Substitutions in a minibinder against a nuclear pore complex subunit

A tyrosine set in a glutamate-rich helix is the most distinctive residue of this site on a nuclear pore complex subunit from unclassified Bacteroidota. The binder is an 80-residue helical miniprotein. Every structure and outcome here reflects a computed view of the interface, and none is a laboratory measurement.

Target sequence: MDVLNLKGTDDTPTIVLNAEEKVFNISGRSLPEDAASFYNPVLTWLDDFATTQSGVAMKFEVKLEYFNTASSKLLLDIFSKLESINSNNGNSVNLEWYYEDDDEDMMEAGEEYSELVELNFTLKQY

Starting binder: SEERLSPEEKEELLERFRRLAEETDRLFDDEEASDEEKRRFLRKHRRFLRRVLRHLVKTNPEARRLFIEKIMFPKTEVMR

Structure prediction before any mutation:
Amino acid sequence: MDVLNLKGTDDTPTIVLNAEEKVFNISGRSLPEDAASFYNPVLTWLDDFATTQSGVAMKFEVKLEYFNTASSKLLLDIFSKLESINSNNGNSVNLEWYYEDDDEDMMEAGEEYSELVELNFTLKQY
Amino acid sequence: SEERLSPEEKEELLERFRRLAEETDRLFDDEEASDEEKRRFLRKHRRFLRRVLRHLVKTNPEARRLFIEKIMFPKTEVMR
Repeated sequence: MDVLNLKGTDDTPTIVLNAEEKVFNISGRSLPEDAASFYNPVLTWLDDFATTQSGVAMKFEVKLEYFNTASSKLLLDIFSKLESINSNNGNSVNLEWYYEDDDEDMMEAGEEYSELVELNFTLKQY
Repeated sequence: SEERLSPEEKEELLERFRRLAEETDRLFDDEEASDEEKRRFLRKHRRFLRRVLRHLVKTNPEARRLFIEKIMFPKTEVMR
């Protein structure tokens, strides 16, 4: 599989999706002008992963300092793709949701996503 | 493990949730730059909304749709 490696900016997260090295990470700030266009490569990559990979124990890390409402919708789409991966081809997904010590909004967002999708969410304070 | 609700209690919870979702929609329908105000309003209802998440969202398609569309994602887009 090809590697997806997007360098973050002040307004867009760093994204690394590497099946060979088993690195699956979204980090930084998510305020894209067009969230659907920004995240579409991620959704496509996950679709390709779901059809080509088997027996992978995926640790998917999300460490966002902030994300806007449009990104919230795309994150739910991403997590729905991960549900499919978790259910097929002997793959498994553990989603690690990071939140800062005093960021109640980020912690609550992680709890909400964990109830909306059938994935193993681990909430990690940093 | 969580406390279980009867079918009647779940229906009452759903009815209350419908009303909160409609009220949220009416109060914040025209305020594009007010995403933080909407979130602050909804935080006042966080315990109730957690009950909706725990008891309805996984098994009730209407509750799931309303939660996603009205609670998590405001009707009006946030400013970029």

Each design is made from the best one so far, called the reference, and compared with it. The starting binder, the first reference, has no reliably modelled position on the target.

With F17->L in helix 1 and F67->Y in helix 3, the binder's predicted affinity rises far above the reference. A defined complex appears, in which binder Y67 lies against target E112 and hydrogen bonds to it, something a phenylalanine side chain cannot do. Binder L17 makes no consistent target contact, although an indirect contribution is possible. Both substitutions are carried forward.

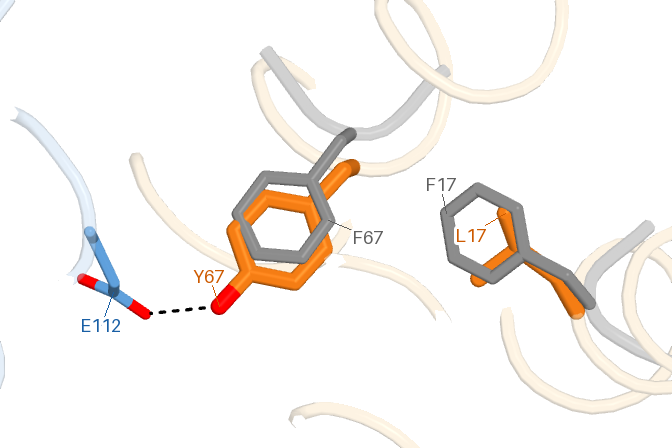
F67->Y and F17->L with target E112; old side chains are gray, new ones orange and target residues blue. These views use one predicted model apiece and draw its polar contacts as dashes; the text follows the consensus of the predictions, so the two can differ.

In terms of predicted binding, R64->N with K75->P, both in helix 3, is a large step backward. In the reference, R64 hydrogen bonds to the backbone of target L116, and K75 forms salt bridges with target E108 and E112. The variant has no settled placement, perhaps because asparagine reaches less far and proline removes a charge while straining the helix.

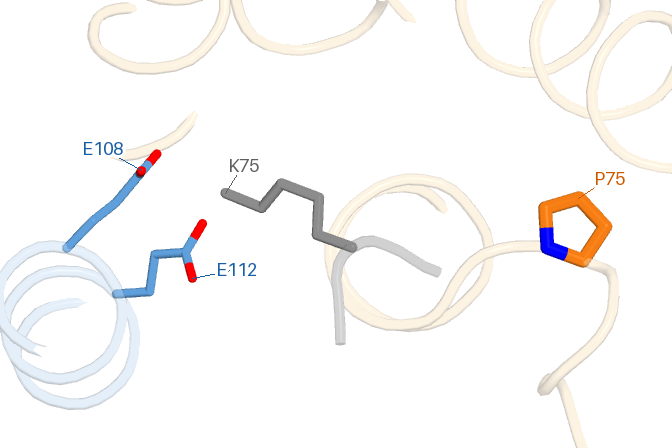
K75->P laid onto the reference pose, with target E108 and E112.

Y67->R and F73->H in helix 3 leave the binder's modelled hold much looser, with no dependable complex. Arginine replaces the ring that lies against target E112, and histidine replaces the one that rests on target S72 and K73. A charge complementary to E112 apparently does not make up for these changes.

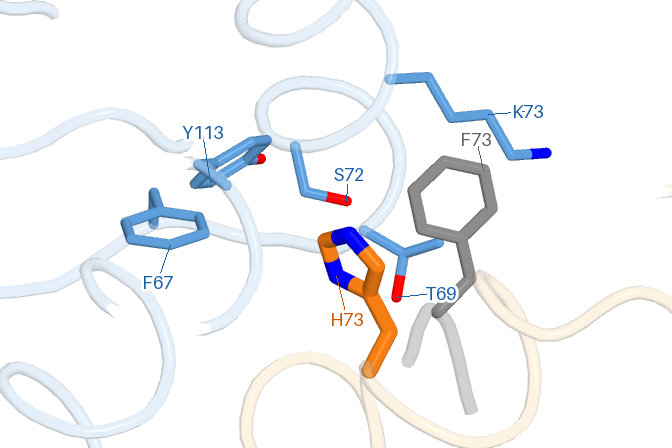
F73->H laid onto the reference pose, with target T69, S72 and K73.

Combining L53->W in helix 2 with F73->Q in helix 3 is predicted to disfavor binding strongly. Binder L53 fits against target E112, E115 and L116, where tryptophan may be too bulky, while glutamine removes the aromatic surface next to target S72 and K73. Either could explain why no clear binding mode remains.

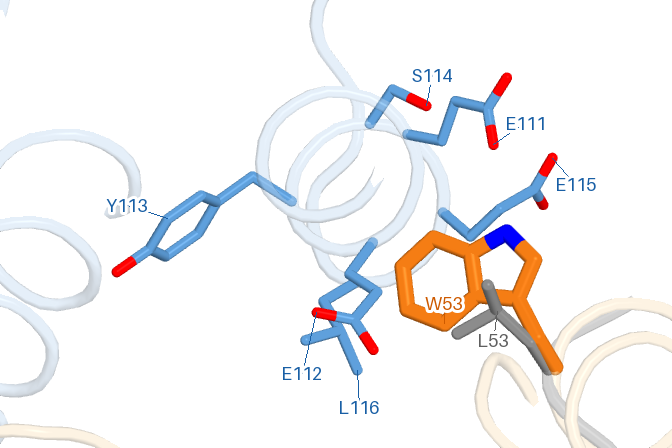
L53->W laid onto the reference pose, with target E112, E115 and L116.

With R64->V and T76->S in helix 3, expected affinity sinks far below the reference, and the binder's position becomes uncertain. Valine's side chain cannot donate the hydrogen bond to the backbone of target L116. Binder T76 only grazes target F67, N68, T69 and S72, so losing arginine seems the likelier cause, although the two effects are not separated.

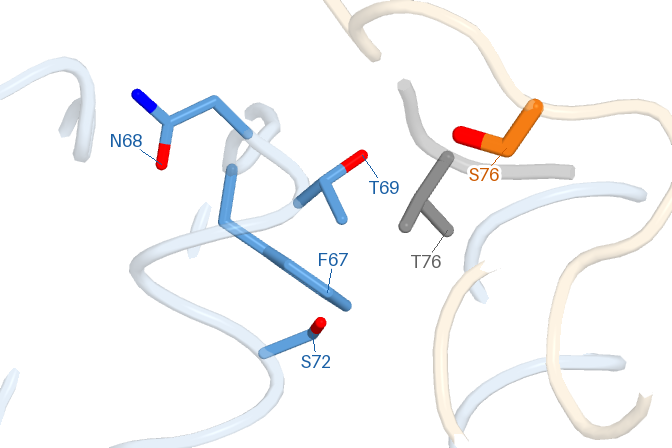
T76->S with target F67, N68, T69 and S72.

M72->W with T76->Y, both in helix 3, is a step backward in predicted binding. W72 retains methionine's contacts with target E112, Y113 and L116, Y76 meets target F67 and A109, and both hydrogen bond to E112. The binder shifts, bringing its M79 against target D105. However, its R43 loses a salt bridge to D105, its V57 leaves L116, and its Y67 stops resting on E112. The larger rings seem to cost more than they add, and the reference stands.

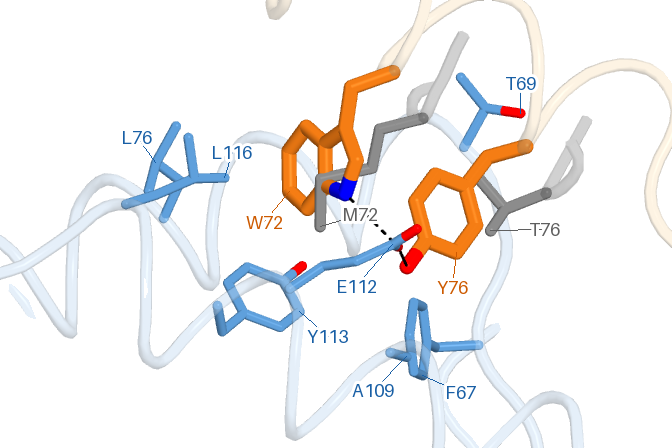
T76->Y and M72->W with target F67, A109, E112, Y113 and L116.

R64->T and K75->W in helix 3 leave the predicted hold far looser, without a well-defined complex. Threonine is probably too short to reach the backbone of target L116, and tryptophan gives up lysine's salt bridges with target E108 and E112.

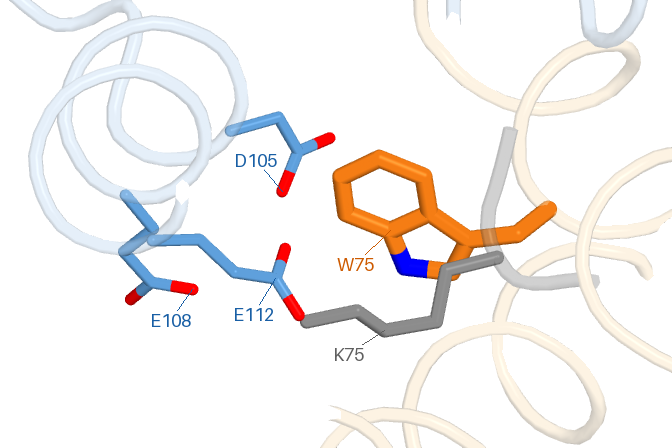
K75->W with target D105, E108 and E112.

Introducing M72->F and K75->F in helix 3 strongly favors predicted binding. F72 covers target E112, Y113 and L116, as methionine does, while F75 trades the salt bridges for packing against target D105, E108 and A109. Flat, nonpolar rings plausibly suit the alanine and the carbon stems of these acidic side chains.

The binder also moves, settling its E77 against target T69 and its M79 against target F67 and D105. Its R43 loses the salt bridge to target D105, and its V57 and K58 lose packing against target L116 and E115, respectively. This design becomes the reference.

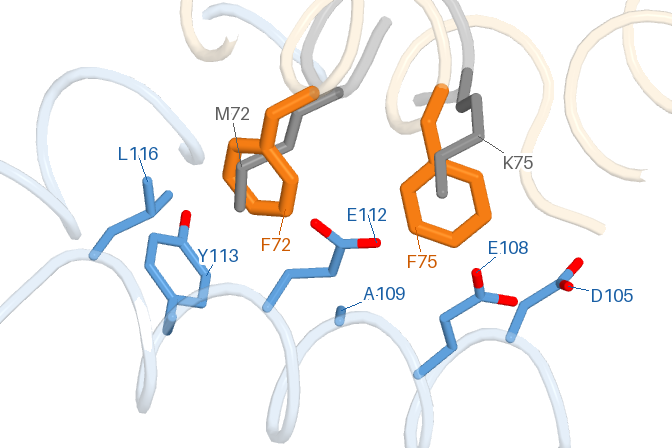
M72->F and K75->F with target D105, E108, A109, E112, Y113 and L116.

With R46->V in helix 2 and F72->W in helix 3, computed affinity falls far below the new reference, and no reliable placement emerges. Valine removes a salt bridge to target E108, and tryptophan may overfill the space that phenylalanine occupies against target E112, Y113 and L116.

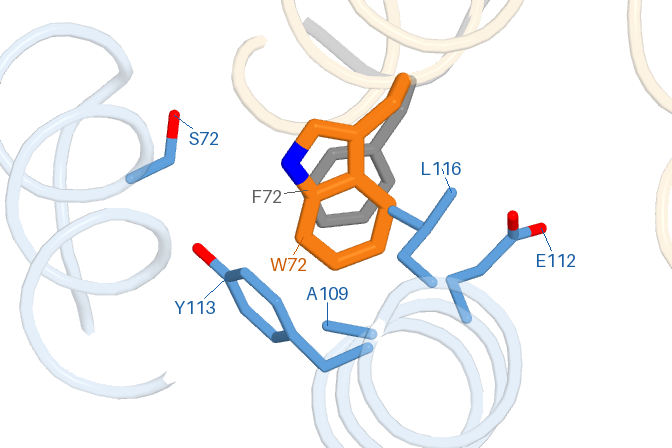
F72->W laid onto the reference pose, with target E112, Y113 and L116.

For predicted binding, K58->H in a loop with R64->H in helix 3 is a major setback. K58 hydrogen bonds to the backbone of target E115 and pairs with target E118, whereas H58 only brushes E118. H64 loses the bond to the backbone of target L116 and finds no steady partner. Histidine probably lacks the reach and charge these contacts need.

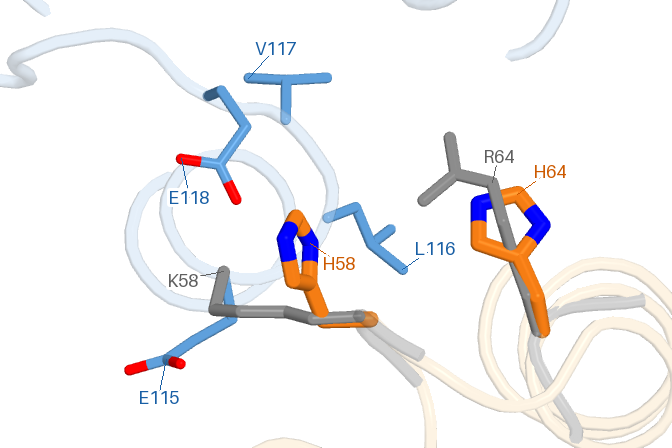
K58->H and R64->H with target E115, L116 and E118.

L53->D in helix 2 and E77->L in helix 3 greatly loosen the modelled hold, leaving the binding mode unresolved. Aspartate puts a negative charge where leucine meets target E115 and L116, which likely repels the acidic helix. Binder E77 touches target T69 and bonds to it through the backbone, a bond that leucine could in principle keep.

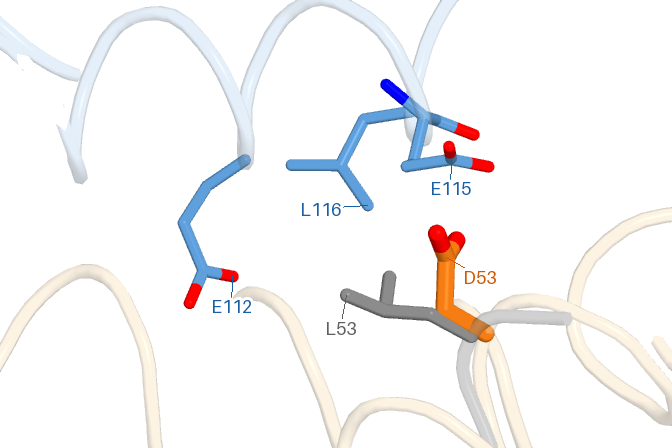
L53->D laid onto the reference pose, with target E112, E115 and L116.

Pairing F73->H with F75->K in helix 3 is expected to disfavor binding strongly. H73 contacts target T69 instead of K73, and K75 forms a salt bridge with target D105 but gives up the ring's contacts with E108 and A109. As the binder shifts, its K58, P74 and V78 gain packing against target E115, S72 and Y66, respectively. Its K58 loses the bond to the E115 backbone, and its T76 loses both a hydrogen bond to target T69 and packing against S72. The new charge pair apparently cannot offset these losses.

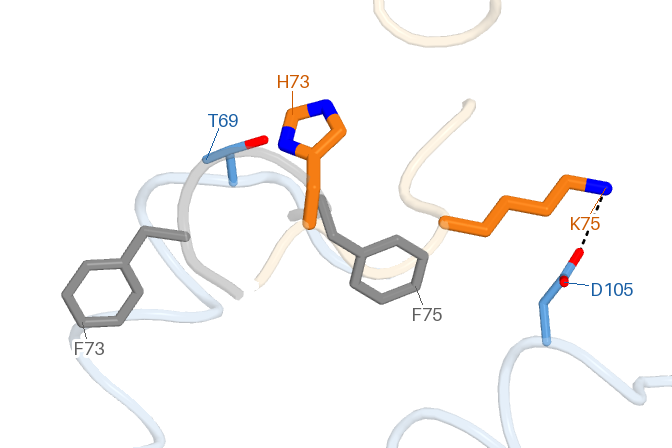
F75->K and F73->H with target T69 and D105, the old binder laid onto the new pose.

With F73->Y and T76->E in helix 3, predicted affinity drops far below the reference, and the complex is no longer well defined. Tyrosine preserves the ring that rests on target K73. Glutamate, however, replaces a compact threonine that hydrogen bonds to target T69 and fits against target F67 and S72, where a longer, charged side chain may be hard to accommodate.

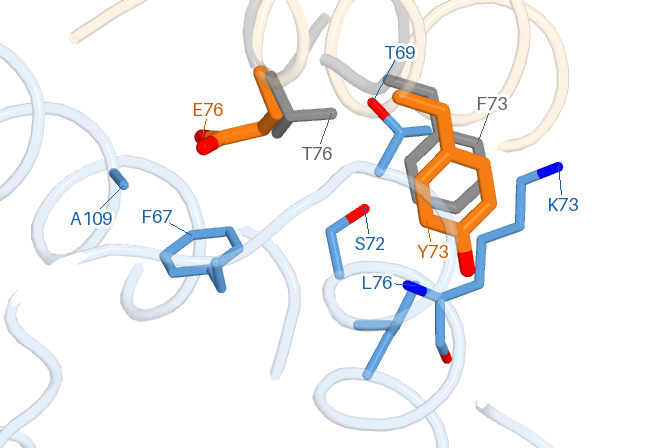
T76->E and F73->Y laid onto the reference pose, with target F67, T69, S72 and K73.

In terms of modelled binding, L53->Q in helix 2 with F75->Y in helix 3 is a large step backward. Q53 hydrogen bonds to target E112 and still touches E115, but leaves L116. Y75 hydrogen bonds to target D105 and E108 in place of phenylalanine's packing, and binder M79 loses contact with target M106. Hydrogen bonds that compete with water may be a poor exchange for nonpolar contact here.

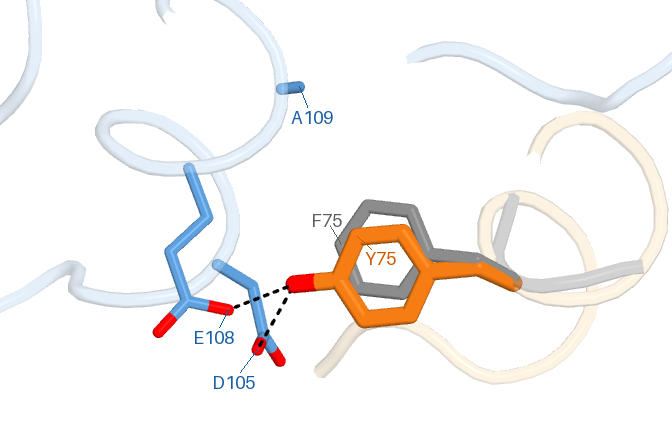
F75->Y with target D105, E108 and A109.

L53->M in helix 2 and F73->Y in helix 3 leave the predicted hold tighter. Methionine keeps leucine's nonpolar contact with target E115 and L116, while tyrosine keeps target K73 and adds T69. The broader contact may help, although neither substitution is tested alone. The result also points to T76->E as the likelier problem in the earlier pairing with F73->Y. Both substitutions enter the reference.

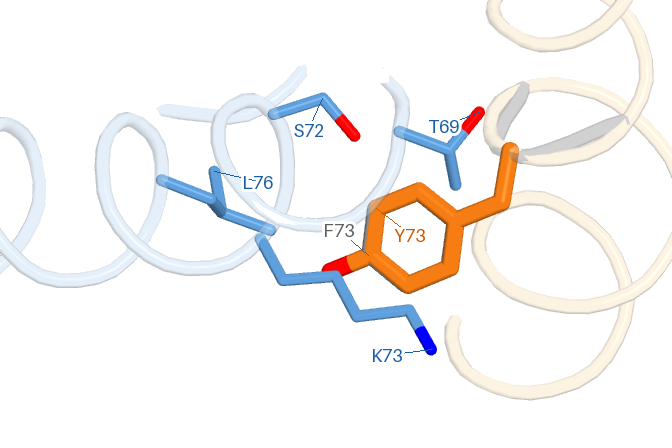
F73->Y with target T69, S72, K73 and L76.

Together, R46->H in helix 2 and I68->Y in helix 3 strongly disfavor computed binding, and the binder cannot be placed with confidence. Histidine is unlikely to sustain arginine's salt bridge with target E108, and tyrosine may be too large or too polar for isoleucine's place against target L76 and L116.

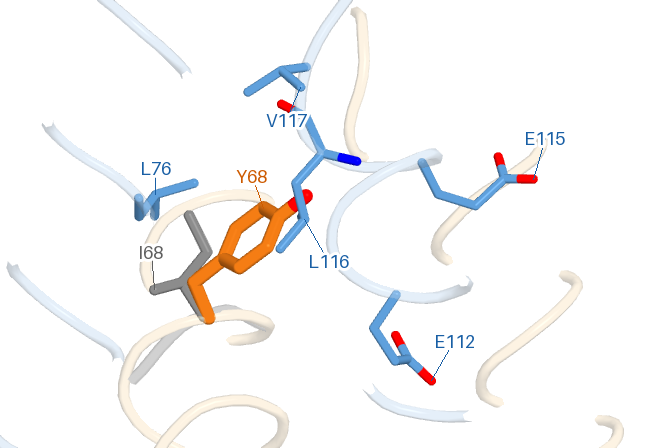
I68->Y laid onto the reference pose, with target L76 and L116.

With F72->Q and E77->D in helix 3, expected affinity sinks far below the reference, with no dependable binding mode. Glutamine removes the aromatic surface that meets target E112, Y113 and L116, and the shorter aspartate may lie less well against target T69. Neither substitution is kept.

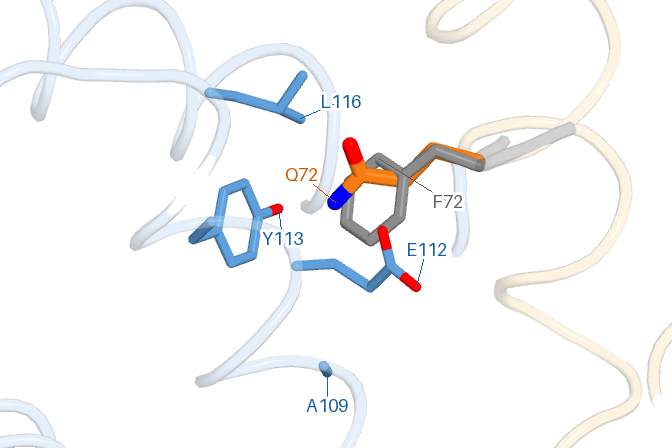
F72->Q laid onto the reference pose, with target E112, Y113 and L116.

The best design overall carries F17->L, L53->M, F67->Y, M72->F, F73->Y and K75->F. It has a confidently modelled interface and is predicted to bind far better than the starting binder.

Final binder: SEERLSPEEKEELLERLRRLAEETDRLFDDEEASDEEKRRFLRKHRRFLRRVMRHLVKTNPEARRLYIEKIFYPFTEVMR

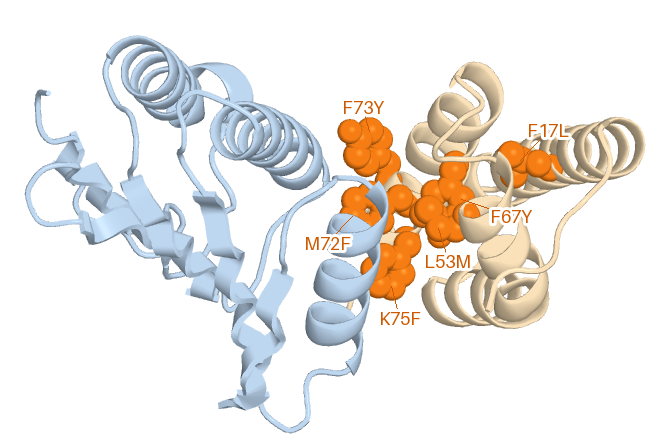
The whole final complex, with the target pale blue, the binder pale orange and the side chains that differ from the start as orange spheres.

The predictions favor a binder that covers this target's acidic helix with closely fitted nonpolar side chains. Binder helix 3 carries most of the interface, with phenylalanine at 72 against target E112, Y113 and L116, phenylalanine at 75 against target D105, E108 and A109, and isoleucine at 68 against target L76 and L116. Binder M53 and M79 extend this surface toward target E115 and F67, respectively.

Around that core, the predictions favor tyrosine at binder 67 to hydrogen bond with target E112, tyrosine at 73 to span target T69 and K73, and a compact threonine at 76 to bond with T69, which binder E77 also contacts. Long, basic side chains suit the edges, where binder R46 and K58 pair with target E108 and E115 in the final design, and binder R64 reaches the backbone of target L116.

Because every design changes two positions, the features to avoid are inferences. The predictions argue against polar replacements at binder 53, 72 and 75, tryptophan at those same positions, tyrosine at 68, histidine at 73, larger side chains at 76, and shorter ones at 46, 58 and 64. Added hydrogen bonds and salt bridges do not appear to pay when they displace the nonpolar packing.